# Residue replacements in a minibinder against a Mycena lectin domain protein

The target was a ricin B lectin domain-containing protein from Mycena.

Target sequence: MTAIPTDGTAYVMQDGRTTRCVTLGASPATNYAKIGMEVCVAGSTSQQWKAVSTNADGIHFAFASVAAPSTYLSYVSAEIPNSGGQASLYQQSMGHPEPLEFLLQPAPTANMSILYFSNGPGGVLTANTPDTAANPSQPSPLMMEIVTIDSFTFAYTEPSQFWGFTPVA

Starting binder: MEKEKSAEKDGYTIKVEVYREDEDKVTFKVRVIDEEGHEFPILVQAKKSPGFDLDKVIENMKQYLKLNSDIFEWVRRKAKERSR

Folding the sequences together gives this model.
């Protein structure tokens, strides 16, 4: 598990609280599948995300689906987390003007990052339902949400907003 | 009740305002405004804990942002430069 992925490598993406995997949901109709948190299944391509470097600084990335190449971890609403709303994550094709770009910042947990929306509404990638509150077999939401900090130290305090990348071997 | 405080560092204006106050948390809107007027707002939320004083938290947050906090470095990068 690493805090910063390498361009072109596929990863399983897990948060610090639920330890579930970012998963491309089923869509019987076509594209535009909802992306959520599900129990990790070894070898599942729906849980594999190719890191795509979007800036030479090495800390900006988009994430392409391995199961559905040319589609990305993204969103479909003009809703902006900085306007007080949450944004659900959805598969988006090349037809979207740009894939959702994340800026990675160090999390307090070793080998984990905070993933900020770098070119959109702000907010951070969040596994919204804590694992301890949800049935392990049920999918849980993946959202862009307001980052949580401590009011005295201003440190990040919500492990469901900390993300690690495990290379697909 | 919205409260807005501002600070200035090397041509940037930092404004911290209360976006929402709930019983157990406060959400702040942090606005970083560059010399050209570009604005890169972000929301942050903080839990209320014993000893919570809203005015002190806002003032301390402005000072923290002026001192180049890792938490808010992303906001300052967006305000300072936009490559592309």
């Amino acid at each position: 598990m690493t805090a910063i992925p390498t361009d072109g490598t596929a990863y399983v993406m897990q948060d610090g609280r639920t330890t579930r995997c970012v998963t491309l949901g089923a869509s019987p109709a076509t594209n535009y599948a909802k992306i959520g948190m599900e129990v990790c299944v070894a070898g599942s391509t729906s849980q594999q995300w190719k890191a795509v470097s979007t800036n030479a600084d090495g800390i900006h990335f988009a994430f392409a689906s391995v199961a559905a190449p040319s589609t990305y971890l993204s969103y479909v609403s003009a809703e902006i987390p900085n306007s007080g709303g949450q944004a659900s994550l959805y598969q988006q094709s090349m037809g979207h003007p740009e894939p959702l770009e994340f800026l990675l910042q160090p999390a307090p947990t070793a080998n984990m990052s905070i993933l900020y929306f770098s070119n959109g509404p702000g907010g951070v990638l969040t596994a919204n339902t804590p694992d301890t509150a949800a049935n392990p077999s049920q999918p849980s939401p993946l959202m862009m949400e307001i980052v949580t900090i401590d009011s005295f130290t201003f440190a990040y305090t919500e492990p469901s907003q900390f993300w690690g990348f495990t290379p697909v071997a | 009740m919205e409260k807005e405080k501002s600070a200035e560092k090397d041509g940037y204006t930092i404004k911290v305002e209360v976006y929402r106050e709930d019983e157990d948390k406060v959400t702040f809107k942090v606005r970083v405004i560059d010399e050209e007027g570009h604005e890169f707002p972000i929301l942050v939320q903080a839990k209320k804990s014993p000893g919570f004083d809203l005015d002190k938290v806002i003032e301390n947050m402005k000072q923290y942002l002026k001192l180049n906090s890792d938490i808010f470095e992303w906001v300052r990068r967006k305000a300072k430069e936009r490559s592309r």

All structures and effects on binding were computed predictions, not measurements.

1. The predicted effect of L43F and I71L on binding was favorable. On binder strand 3, L43 had rested against target I146, whereas F43 lay against target P81 and P121. Position 71, on the binder helix, traded one marginal contact for another, target Y156 for Y116. Aromatic rings stack well on prolines, which may explain the gain, although neither replacement was tested alone. This mutant became the parent sequence, to be succeeded only by a better one.

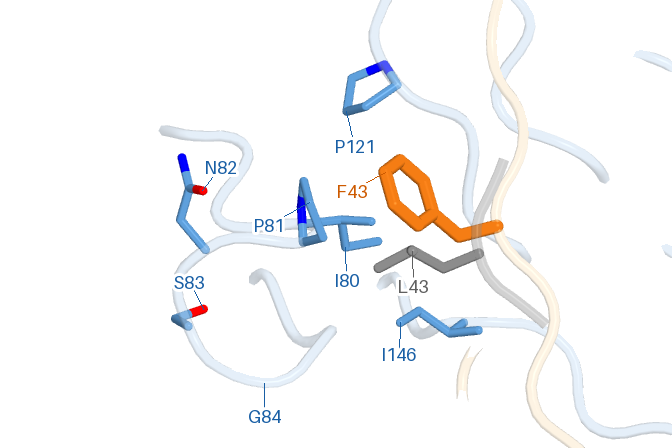
L43F near target P81, P121 and I146, with the old side chain gray, the new one orange and target residues blue. Each close-up shows one of several predicted models, with close polar atoms joined by dashes; the discussion ignores those that don't recur across predictions.

2. With A46V, the binder was predicted to bind less tightly. On strand 3, A46 had touched target S151, and valine reached target I149 as well. The added contact brought no benefit, perhaps because a branched side chain crowded the place where binder and target strands paired.

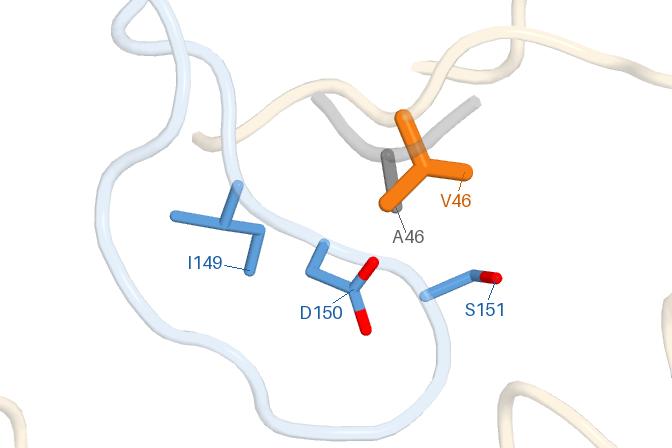
A46V beside target I149, D150 and S151.

3. T27M with W74Y made predicted binding much weaker. In the parent sequence, T27 on strand 2 grazed target I146, while W74 on the helix hydrogen-bonded to target H60 and nestled among H60, L103 and S118. The mutant could not be placed reliably on the target, leaving its contacts, and each replacement's share of the loss, unknown.

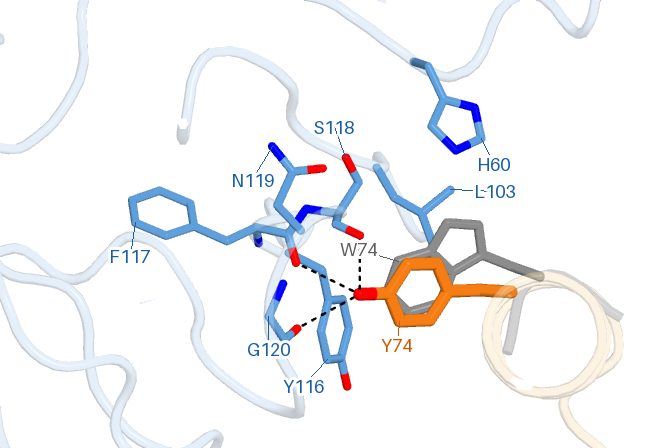
W74Y among target H60, L103, Y116 and S118.

4. The modelled effect of F40P and A46R was strongly detrimental. Both sat on binder strand 3, where F40 had brushed target S118 and G120 and A46 had met target S151. No dependable complex emerged. Proline may have disrupted the strand's backbone, or arginine may have been too bulky for a site that had already disfavored valine.

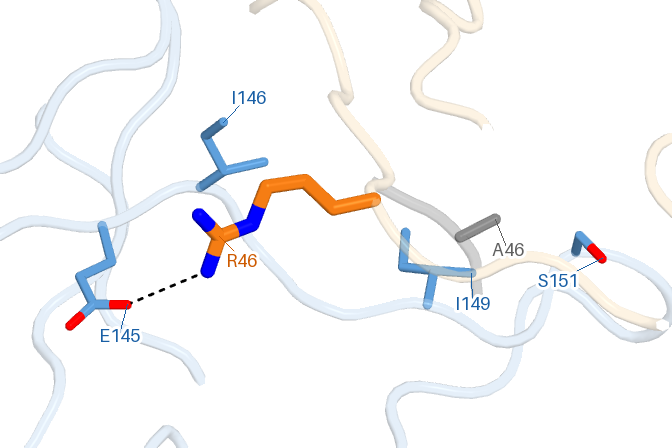
A46R near target E145, I146, I149 and S151.

5. With P50D and L71A, the binder was expected to bind far less tightly. Its loop residue P50 had only skimmed target F152, as L71 had target Y116, and the mutant's position on the target was uncertain. Such light contacts did not explain so large a loss.

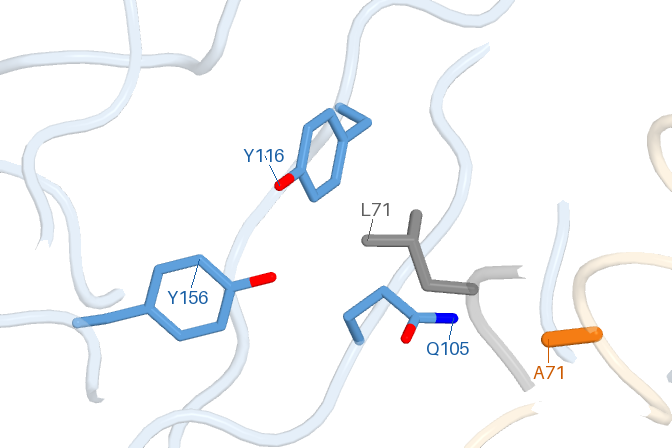
L71A near target Q105, Y116 and Y156, with the mutant laid onto the parent's pose.

6. Together, F43A, F52R and L71R made computed binding much weaker. Binder F43 had lain against target P81 and P121, the loop residue F52 against target S151, and L71 at the edge of target Y116. No trustworthy arrangement was found for the mutant. Removing rings and putting charges at nonpolar positions could each have contributed.

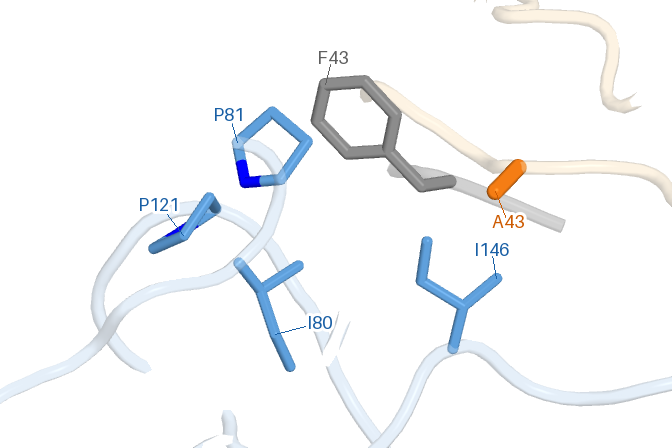
F43A near target P81, P121 and I146, with the mutant superimposed on the parent's pose.

7. The predicted effect of F40H and V44E was severely detrimental. On binder strand 3, F40 had been peripheral, but V44 had sat against target V147 and I149. Burying a carboxylate against those hydrocarbon side chains would probably be costly, though the mutant's placement was unreliable and F40H could not be excluded as a cause.

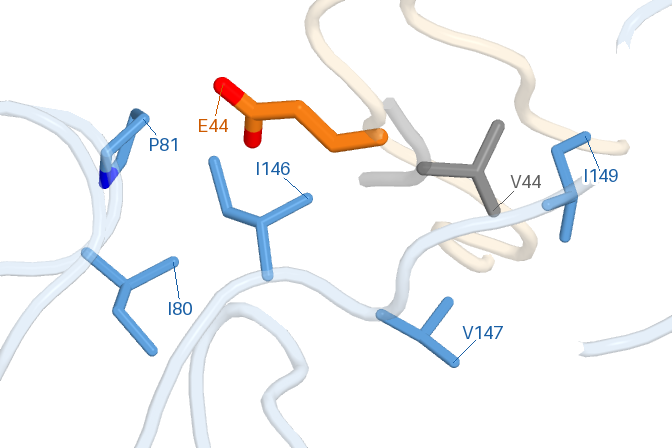
V44E near target V147 and I149, with the mutant overlaid on the parent's pose.

8. With W74Y alone, the binder was predicted to hold the target less tightly. Tyrosine kept the contacts with target L103 and S118 and added Y116, but neither touched nor hydrogen-bonded to H60. A salt bridge from binder R77 to target D57 also disappeared. The larger indole seemed better able to span this surface. The loss was milder than in mutant 3, suggesting that T27M had added to the damage there.

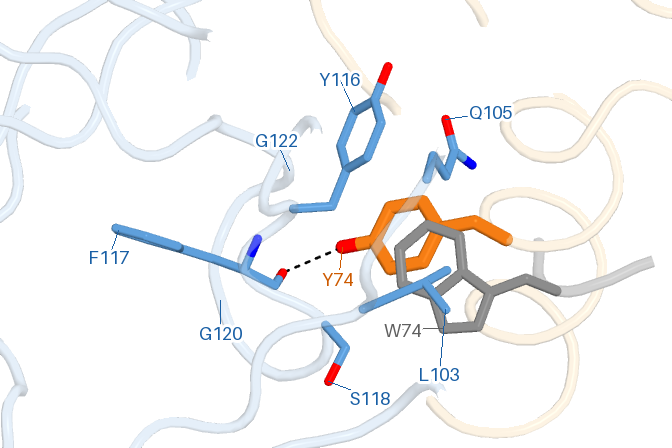
W74Y beside target L103, Y116 and S118.

9. Y64K made modelled binding weaker. This helix position contacted target F154 both before and after, and binder Q45 even gained a hydrogen bond to the backbone of target I146. A flexible, charged lysine was presumably a poorer partner for the target's phenyl ring than the flat face of tyrosine.

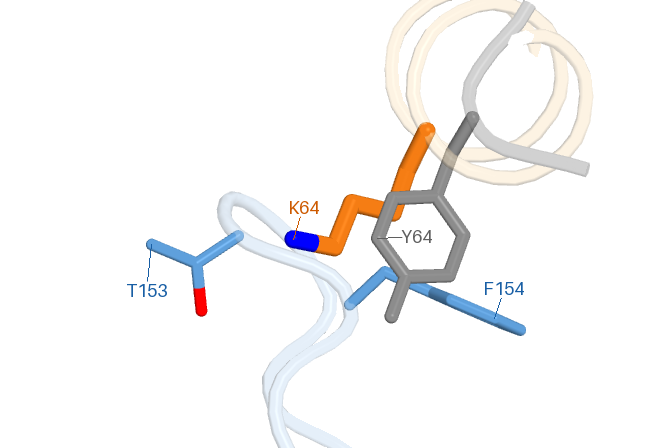
Y64K next to target T153 and F154.

10. The computed effect of A7G was essentially neutral. Neither residue at this binder loop position made a lasting contact with the target. Elsewhere, binder K47 gained a backbone hydrogen bond with target S151, while binder R77 lost its salt bridge, among other shifts with little net effect. The parent sequence was retained.

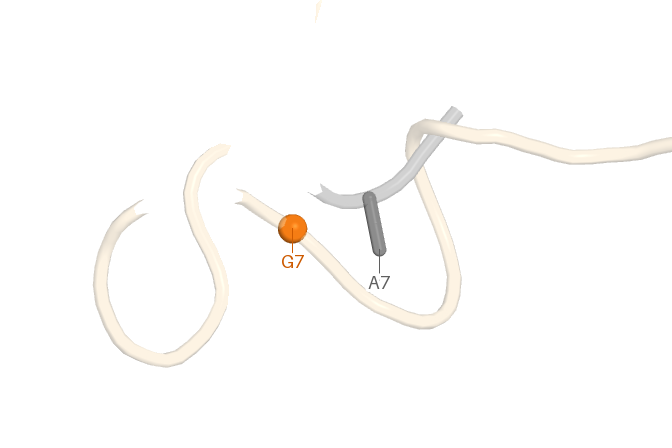
A7G, with no target residue close enough to be drawn.

11. With F43V, the binder was expected to bind much less tightly. Valine touched target I146 instead of P81 and P121, the binder shifted on the target, and binder Y19 lost contact with target P81. This single replacement supported the inference from mutant 1 that an aromatic ring reached the prolines in a way that leucine and valine did not.

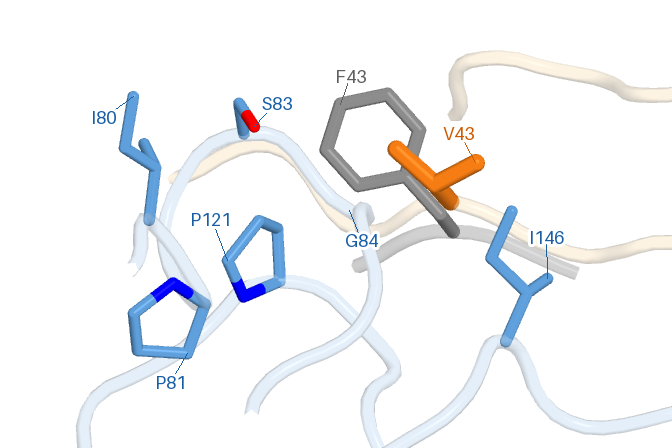
F43V among target P81, G84, P121 and I146.

12. F40H, A46S and F52Y made predicted binding far weaker. Binder A46 and F52 had both leaned on target S151, with F40 just reaching target S118 and G120. The mutant had no well-defined placement. Each replacement added polarity, which may have disturbed packing at the interface or within the binder, but none could be singled out.

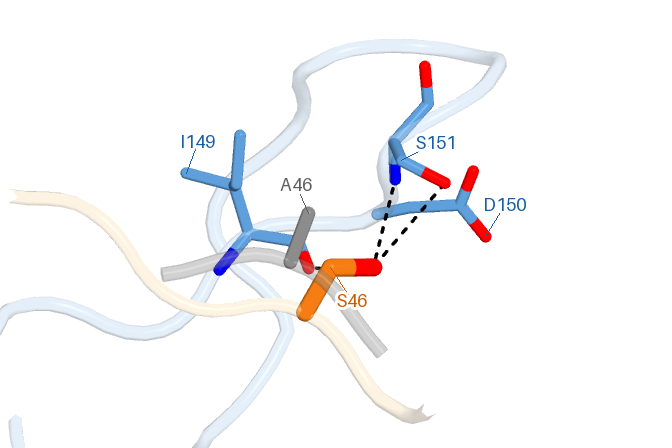
A46S beside target I149, D150 and S151.

13. The modelled effect of V57L, N60M and K78S, all on the binder helix, was strongly detrimental. L57 settled more closely against target S151 and F154 than valine had, and M60 preserved the contact with target F154. However, K78 had formed a salt bridge with target E101 and a hydrogen bond to the backbone of target S118, while serine merely grazed S118. Losing lysine's charge and reach was a plausible cause, though it was not isolated.

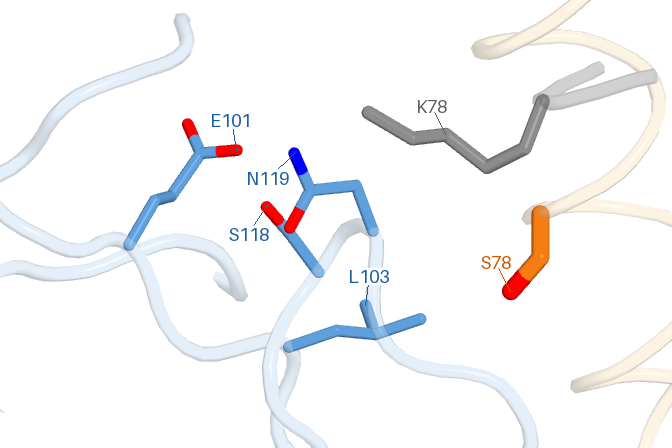
K78S near target E101, L103 and S118.

14. With N60R, M61F and V75L, the binder was predicted to bind more tightly. On the helix, N60 and M61 had each touched target F154. R60 kept that contact, reached target F152 and hydrogen-bonded to the backbone of target S151 and F152, while F61 added target I149. Position 75 had no persistent contact before or after. Arginine's long reach to backbone carbonyls and phenylalanine's broad nonpolar face may both have helped. All three replacements entered the parent sequence.

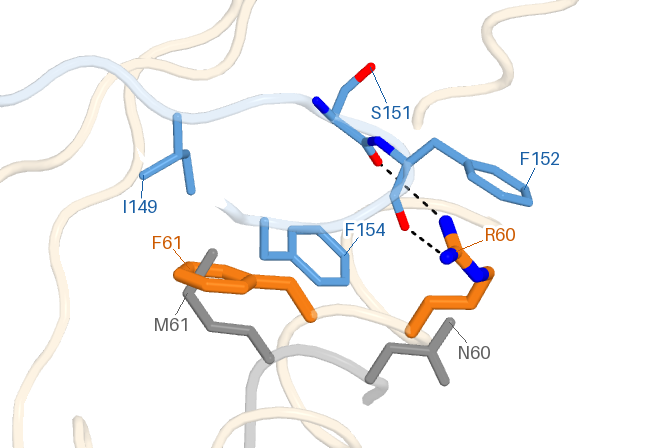
N60R and M61F with target I149, S151, F152 and F154.

15. H38F made predicted binding stronger. Neither residue at this strand 3 position steadily touched the target, so the benefit was probably indirect. Along the same strand, binder F40 now met target P121, and binder F43 formed a backbone hydrogen bond with that proline. A few contacts faded, including that of binder I42 with target G122. The strand may have settled differently, and the replacement was kept.

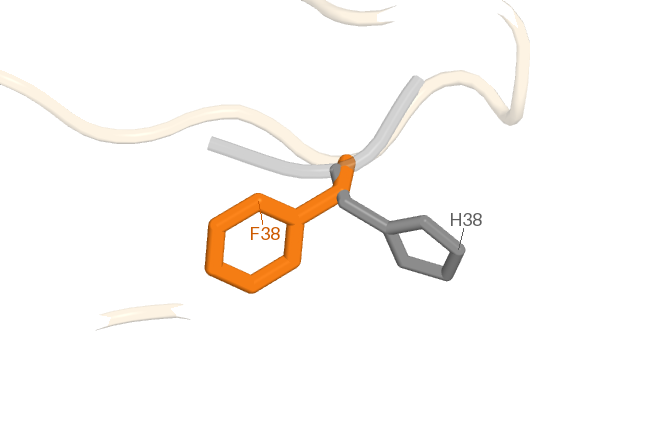
H38F, with the old binder laid onto the new pose and no target residue near enough to be drawn.

Mutant 15 was the best design overall, carrying H38F, L43F, N60R, M61F, I71L and V75L. Its predicted binding was far better than that of the starting binder, and its interface was modelled with confidence.

Final binder: MEKEKSAEKDGYTIKVEVYREDEDKVTFKVRVIDEEGFEFPIFVQAKKSPGFDLDKVIERFKQYLKLNSDLFEWLRRKAKERSR

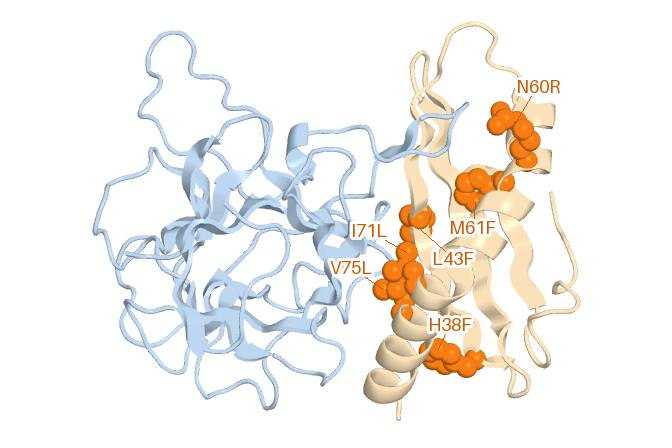
The final complex, with the target pale blue, the binder pale orange and side chains that differ from the start as orange spheres.

The predictions favored a binder whose strand 3 paired, through the backbone of Q45 and K47, with target V147, I149 and S151. Along that strand, they preferred an aromatic ring at 43 against target P121, a small alanine at 46 and, less certainly, a nonpolar residue at 44. Phenylalanine at 38 helped without direct contact.

On the helix, they favored tryptophan at 74 against target H60 and L103, and tyrosine at 64 against target F154. Evidence from combined replacements also pointed to arginine at 60 for the target backbone, phenylalanine at 61 beside target F154, and lysine at 78 opposite target E101. They argued against shrinking binder positions 43 or 74, enlarging 46, or putting charged side chains in place of the binder's nonpolar and aromatic contacts.